Target, a HAD family hydrolase from Chloroflexota: MENVENIIISYDIDGTVIAGDPPGIITMNMIKRSKELGYIIGSASDRTITDQTQIWERNNIEMDFIVLKHTLPELVNKLKPRQGFHIGDTNMDEYYAKQAGLTFIDIINGDFEAFWESILSKSF

Starting minibinder: MSEKERKRRERYARYMAKLIPRVDDEMARSILEEFYDKLVNRNKPLTFSEKSFLRHIFRKYPHLLAQ

Modelled complex:
């Protein structure tokens, strides 16, 4: 198995995760699975840090980071991951991912199924 | 629409109009053009996330706004 301990998965919330408004297709079990596999996981959202934290606590998810979306570049600069992904639904998500040097995974218009298979198989 | 909200929309529109021809980031410009069209041409309010993006961009390019 590939080592994924220095790989970031950043989740947008609204439009991306089932707990968002509007709800997205990413379930809490999918998020838990990515943490179990060894990825560095967290959320990057326009929601306040408090709101994001409450969502994860309510669902028993221990995020490695919880940030405001526009601060993704600072997060990446601090963590210096080997590779990383930001999953979201808007061109603003794409903008922030690009600024941070993360690969943008478009939950609406992209091939999310293929991406998720790559996450589960650790095949990059 | 309140007078305060009208003035805020006018300020956002003015700042976007200044930035669009001046920013060197093509993706930022494309998003600014979309939000300008929504607010000015389609007369629709921007969402919280869209305003958050604009505040980020306005803070990133204060020198272009000062022209």

All structures and binding outcomes described here are predictions from computer modelling rather than measurements.

## Mutant 1

The binder receives Met27→Leu/Ala28→Leu/Leu39→Val, all in helix 2. Met27 lies against target Glu94, Tyr95 and Lys98, Ala28 only grazes Tyr95, and Leu39 has no persistent target contact. The combination is predicted to be beneficial, and all three replacements are carried forward as the current lead.

Leu27 keeps Glu94 and Tyr95 but leaves Lys98, which now forms a salt bridge with binder Asp25. Leu28 packs against Tyr95, while Val39 stays clear of the target. Fuller nonpolar coverage of the tyrosine ring and the new charge pair are plausible reasons, although no single replacement can be credited.

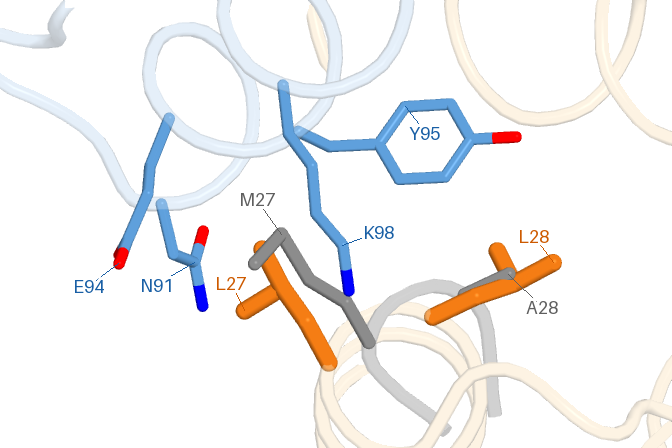
Met27→Leu/Ala28→Leu near target Asn91, Glu94, Tyr95 and Lys98, with old side chains in gray, new ones in orange and target residues in blue. The close-ups each come from a single predicted structure, whose polar contacts are dashed; the description keeps to bonds found in a majority of the models.

## Mutant 2

Phe53→Ser alters a residue of binder helix 3 that contacts target Met92, Tyr95 and Tyr96. Computed binding goes down sharply, and no reliable binding mode is found. A small polar serine cannot cover a methionine and two aromatic rings as phenylalanine does, so the replacement probably empties the hydrophobic centre of the interface.

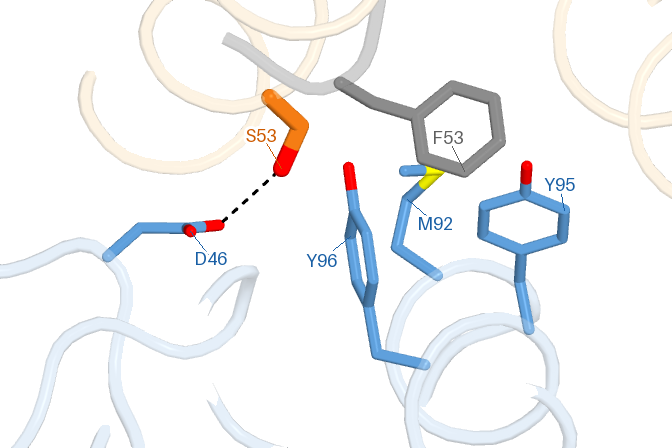
Phe53→Ser with target Asp46, Met92, Tyr95 and Tyr96.

## Mutant 3

Ser49→Gly/Phe53→Leu/His56→Ile runs along binder helix 3. Ser49 hydrogen-bonds to target Asp46, Phe53 rests on Met92, Tyr95 and Tyr96, and His56 touches His70 and Tyr96. This mutant scores far below the current lead, and its position on the target is uncertain. One hydroxyl and two rings disappear together, and glycine may also loosen the helix. Any of these could be responsible.

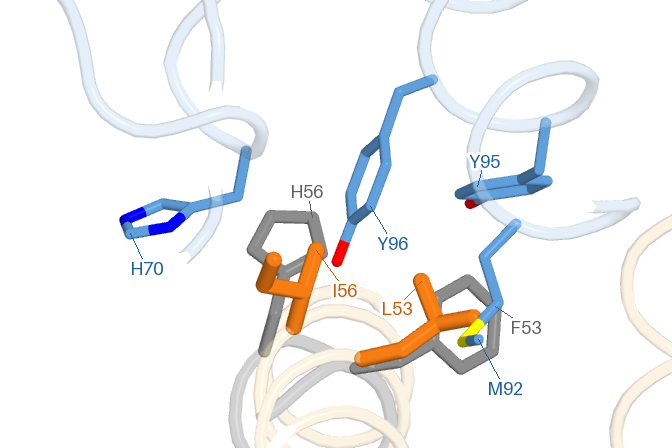
Phe53→Leu/His56→Ile, superimposed on the current lead's pose, with target His70, Met92, Tyr95 and Tyr96.

## Mutant 4

Leu28→Asp changes the helix 2 leucine that leans on target Tyr95. The replacement is predicted to destabilize the complex severely, leaving no dependable model of the interface. Aspartate resembles leucine in shape, but its carboxylate is costly to shield from water. The likely problem is a charge placed where the tyrosine ring had a nonpolar partner.

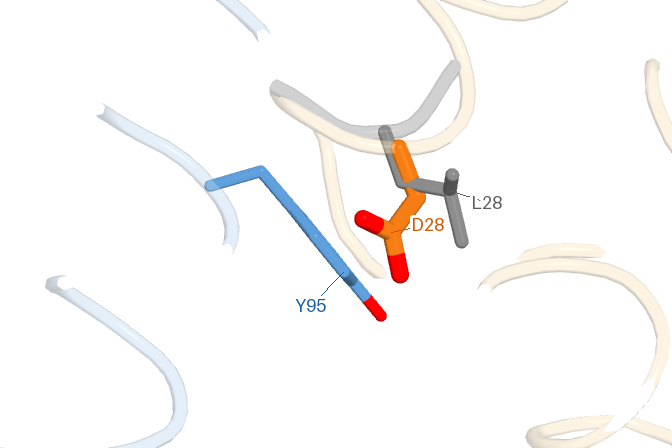
Leu28→Asp beside target Tyr95, overlaid on the current lead's pose.

## Mutant 5

Glu50→Asn shortens and neutralizes a helix 3 side chain of the binder that packs against target Met92. The change is predicted to be neutral and is not retained. Asn50 makes only marginal contact with Met92, while binder Ile31 picks up a contact with that methionine. Either the glutamate contributes little, or the isoleucine makes up for its loss.

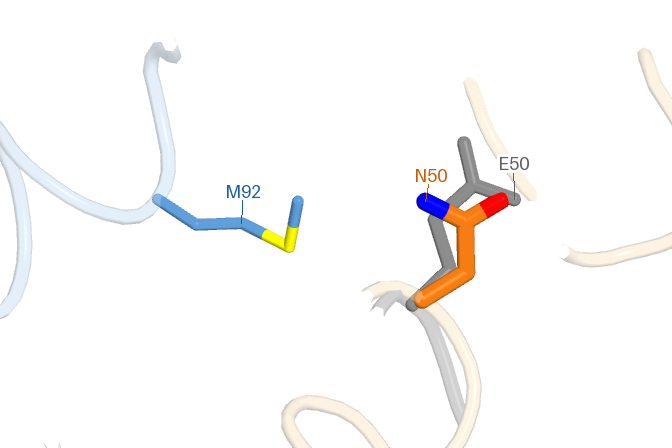
Glu50→Asn next to target Met92.

## Mutant 6

In Leu28→Gln/Ser49→Ala/Glu50→Asp, the original binder residues contact target Tyr95, Asp46 and Met92, respectively. The mutant is expected to be a much weaker binder and cannot be placed on the target with confidence. Glutamine brings a polar amide to a nonpolar contact, and alanine cannot supply the serine's hydrogen bond. Since position 50 tolerates the similarly sized asparagine, these two are the likelier causes, though the charge of Asp50 may also matter.

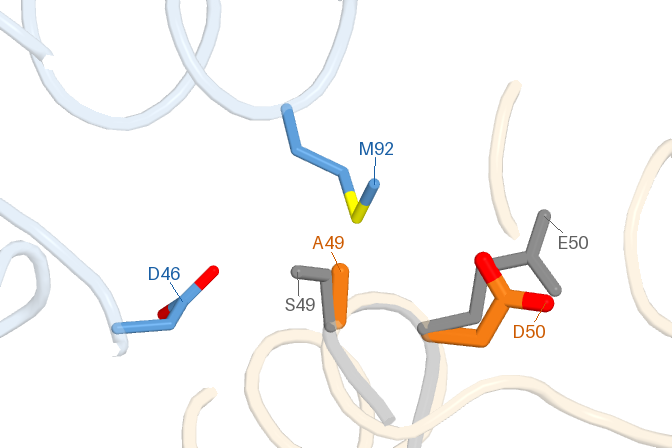
Ser49→Ala/Glu50→Asp, laid over the current lead's pose, with target Asp46 and Met92.

## Mutant 7

The next replacements are Leu28→Ile/Ile31→Leu/Pro62→Ala. In binder helix 2, Leu28 meets target Tyr95 and Ile31 meets Asn91, whereas Pro62, in helix 4, has no lasting target contact. The set is predicted to be strongly deleterious, with no well-defined complex. Exchanging leucine and isoleucine preserves size and hydrophobicity but moves the branch point, so side-chain shape may matter here. Losing the proline could instead disturb the binder's own fold.

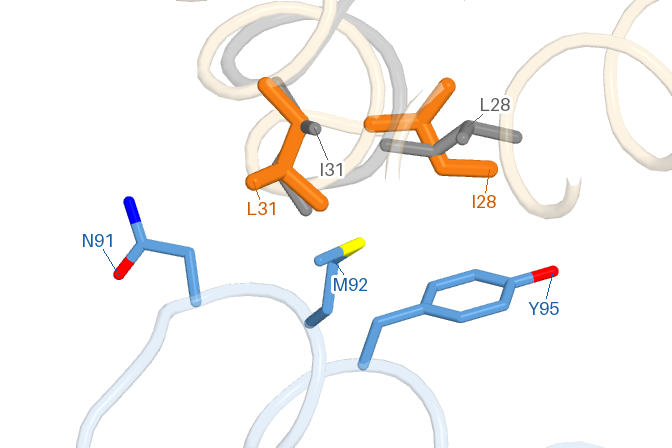
Ile31→Leu/Leu28→Ile with target Asn91, Met92 and Tyr95.

## Mutant 8

Leu28→Ala/Glu34→Lys/Ile57→Val affects two binder residues that pack on target Tyr95, Leu28 and Ile57, as well as Glu34, which hydrogen-bonds to Asn91. Computed binding falls steeply, and the docked arrangement becomes unreliable. Both tyrosine contacts shrink, and lysine reverses the charge at position 34 and cannot accept a hydrogen bond as glutamate does. The starting design is modelled in a bound pose with Ala28, so that replacement alone is unlikely to explain the whole loss.

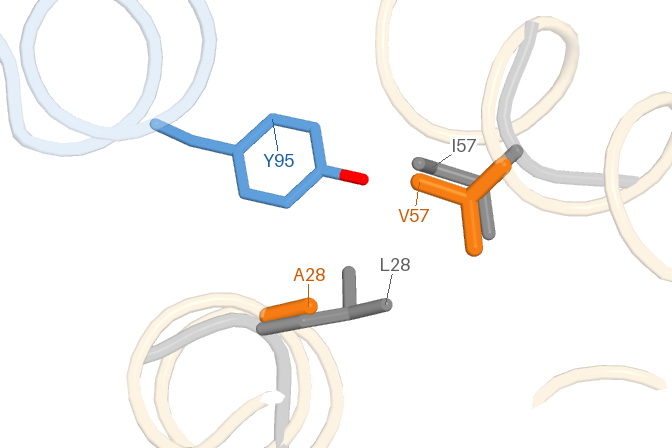
Leu28→Ala/Ile57→Val near target Tyr95, superimposed on the current lead's pose.

## Mutant 9

Leu27→Phe/Leu28→Val/Ser49→Thr involves both contacting helices of the binder. Leu27 touches target Glu94 and Tyr95, Leu28 touches Tyr95, and Ser49 hydrogen-bonds to Asp46. The result scores well below the current lead and yields no trustworthy pose. Phenylalanine may be too bulky, valine too short, or threonine's added methyl awkward despite the retained hydroxyl. These possibilities cannot be separated.

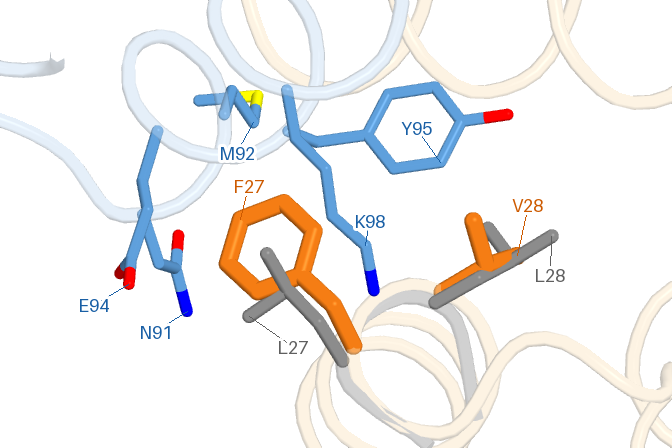
Leu27→Phe/Leu28→Val, overlaid on the current lead's pose, with target Asn91, Met92, Glu94, Tyr95 and Lys98.

## Mutant 10

Asp25→Trp lies in the loop before binder helix 2, where the aspartate forms a salt bridge with target Lys98. A large destabilization of the complex is predicted, and no convincing binding mode remains. Tryptophan cannot pair its charge with lysine, having none, and its large ring may fit poorly at this polar edge. The aspartate may also help shape the loop leading into the helix.

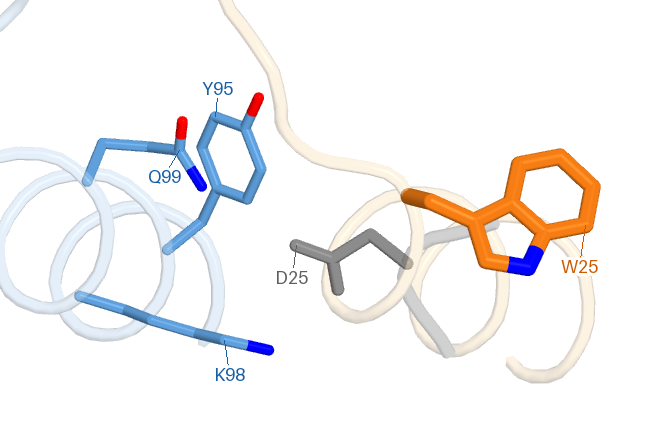
Asp25→Trp, laid over the current lead's pose, with target Tyr95, Lys98 and Gln99.

## Mutant 11

Ser49→Ile replaces the helix 3 serine that hydrogen-bonds to Asp46, in a target loop. This single change is predicted to be highly deleterious.

Ile49 packs against Asp46 and Met92, but the hydrogen bond is gone. Elsewhere on the binder, Glu50 loses target Met92, and His56 loses Tyr96 while gaining a hydrogen bond to His70. A bulky nonpolar group probably deprives the Asp46 carboxylate of its partner and shifts the packing along the helix, costs that the new contacts do not appear to repay.

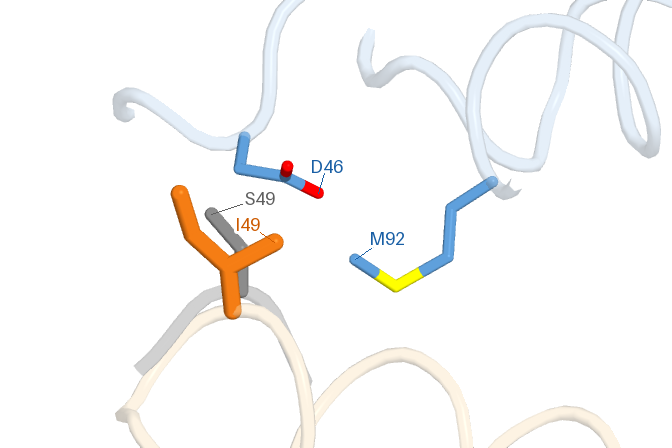
Ser49→Ile with target Asp46 and Met92.

## Mutant 12

Tyr15→Asp sits in binder helix 1, where the tyrosine makes no persistent contact with the target. The mutant is expected to be a stronger binder and becomes the current lead, so Asp15 is carried forward. The aspartate does not engage the target either, and contacts therefore do not explain the gain. An indirect effect on this arginine- and lysine-rich helix is conceivable.

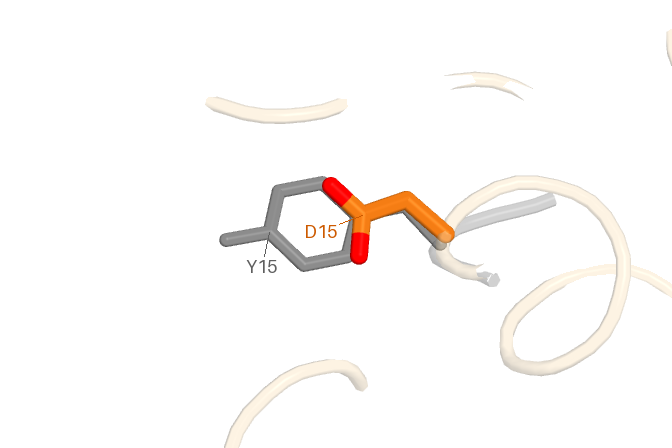
Tyr15→Asp, with no target residue near enough to be drawn.

## Mutant 13

Lys51→Val changes a residue of binder helix 3 that has no regular target contact. Computed binding is essentially unchanged, and the current lead keeps its lysine. Val51 also stays off the target, which probably explains why losing the charge matters so little despite the interface residues on either side.

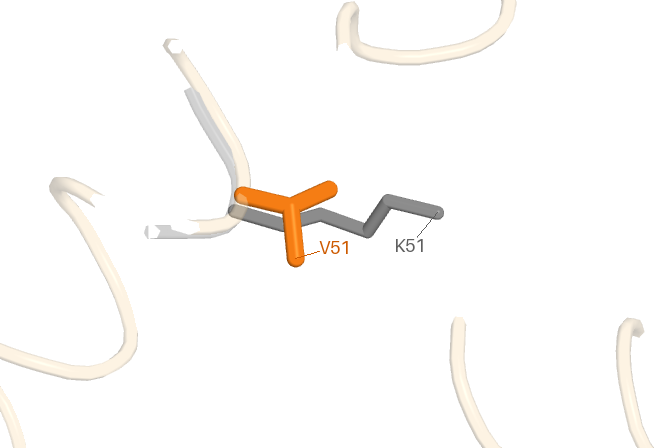
Lys51→Val, with no target residue within drawing range.

## Mutant 14

Phe35→Leu/Phe48→Leu/Phe53→Leu exchanges three aromatic residues of the binder. Phe35, in helix 2, packs on target Met92. In helix 3, Phe48 contacts Asp46, and Phe53 spans Met92, Tyr95 and Tyr96. The mutant scores far below the current lead, without a credible bound pose.

Leucine remains hydrophobic but lacks the broad, flat face that suits methionine and tyrosine neighbours. The result agrees with the other losses at position 53, though it does not show which ring matters most.

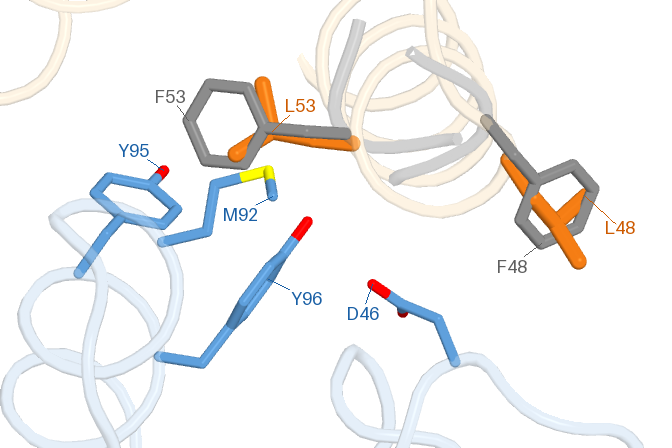
Phe53→Leu/Phe48→Leu with target Asp46, Met92, Tyr95 and Tyr96.

## Mutant 15

His56→Glu concerns the helix 3 histidine of the binder that lies against target His70 and Tyr96. The replacement is predicted to destabilize the complex and is not kept. Glu56 still contacts His70 but no longer packs on Tyr96. A flexible, charged side chain is probably a poorer match than an imidazole ring for these two aromatic residues.

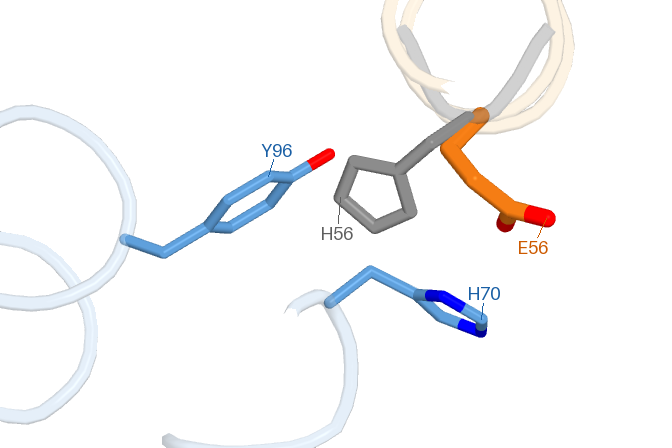
His56→Glu with target His70 and Tyr96.

## Mutant 16

Leu27→Tyr/Leu28→Ala/Val39→Leu introduces a tyrosine into binder helix 2 and restores two starting residues. Leu27 contacts target Glu94 and Tyr95, Leu28 contacts Tyr95, and Val39 has no stable target contact. Computed binding goes down substantially.

Tyr27 still packs on Glu94 and Tyr95 and adds hydrogen bonds to Glu94 and the backbone of Asn91. However, Ala28 scarcely reaches Tyr95, and the salt bridge between binder Asp25 and target Lys98 is lost. Leu39 remains off the target. The new hydrogen bonds apparently fail to offset these losses, although the individual contributions are unresolved.

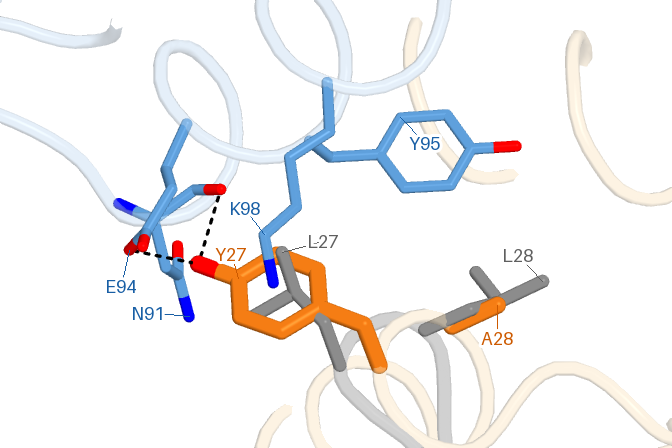
Leu27→Tyr/Leu28→Ala with target Asn91, Glu94, Tyr95 and Lys98.

## Final design and target preferences

The best design is mutant 12, which differs from the start by Tyr15→Asp/Met27→Leu/Ala28→Leu/Leu39→Val. It scores far above the starting design, and its interface is modelled with confidence.

Final sequence: MSEKERKRRERYARDMAKLIPRVDDELLRSILEEFYDKVVNRNKPLTFSEKSFLRHIFRKYPHLLAQ

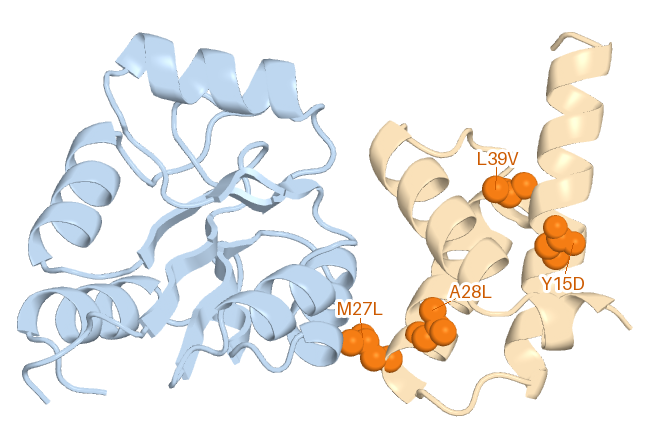
The whole final complex, with the target in pale blue, the binder in pale orange and side chains that differ from the start as orange spheres.

The predictions favor a binder that covers target Met92, Tyr95 and Tyr96 with closely fitting nonpolar side chains. The best evidence is for an aromatic ring at binder position 53 and leucine at 28, where serine and aspartate, respectively, are each enough for a large predicted loss. Binder Leu27, Ile31, Phe35, Phe48 and Ile57 complete the packing, but are tested only in combinations.

Around this patch, the predictions favor a small hydrogen-bond donor at binder position 49 for target Asp46, an acidic residue at 25 for Lys98, and histidine over glutamate at 56 for His70 and Tyr96. Binder Glu34 hydrogen-bonds to target Asn91, and binder Lys60 to Tyr95 and Gln99, though neither is tested alone. Positions 50 and 51 each tolerate the single replacement tried, and Asp15 is favored without touching the target.

The changes to avoid, by these predictions, are small or charged residues in place of the central hydrophobic contacts, bulky nonpolar groups facing target Asp46 or Lys98, and new contacts gained at the expense of existing packing and charge pairing.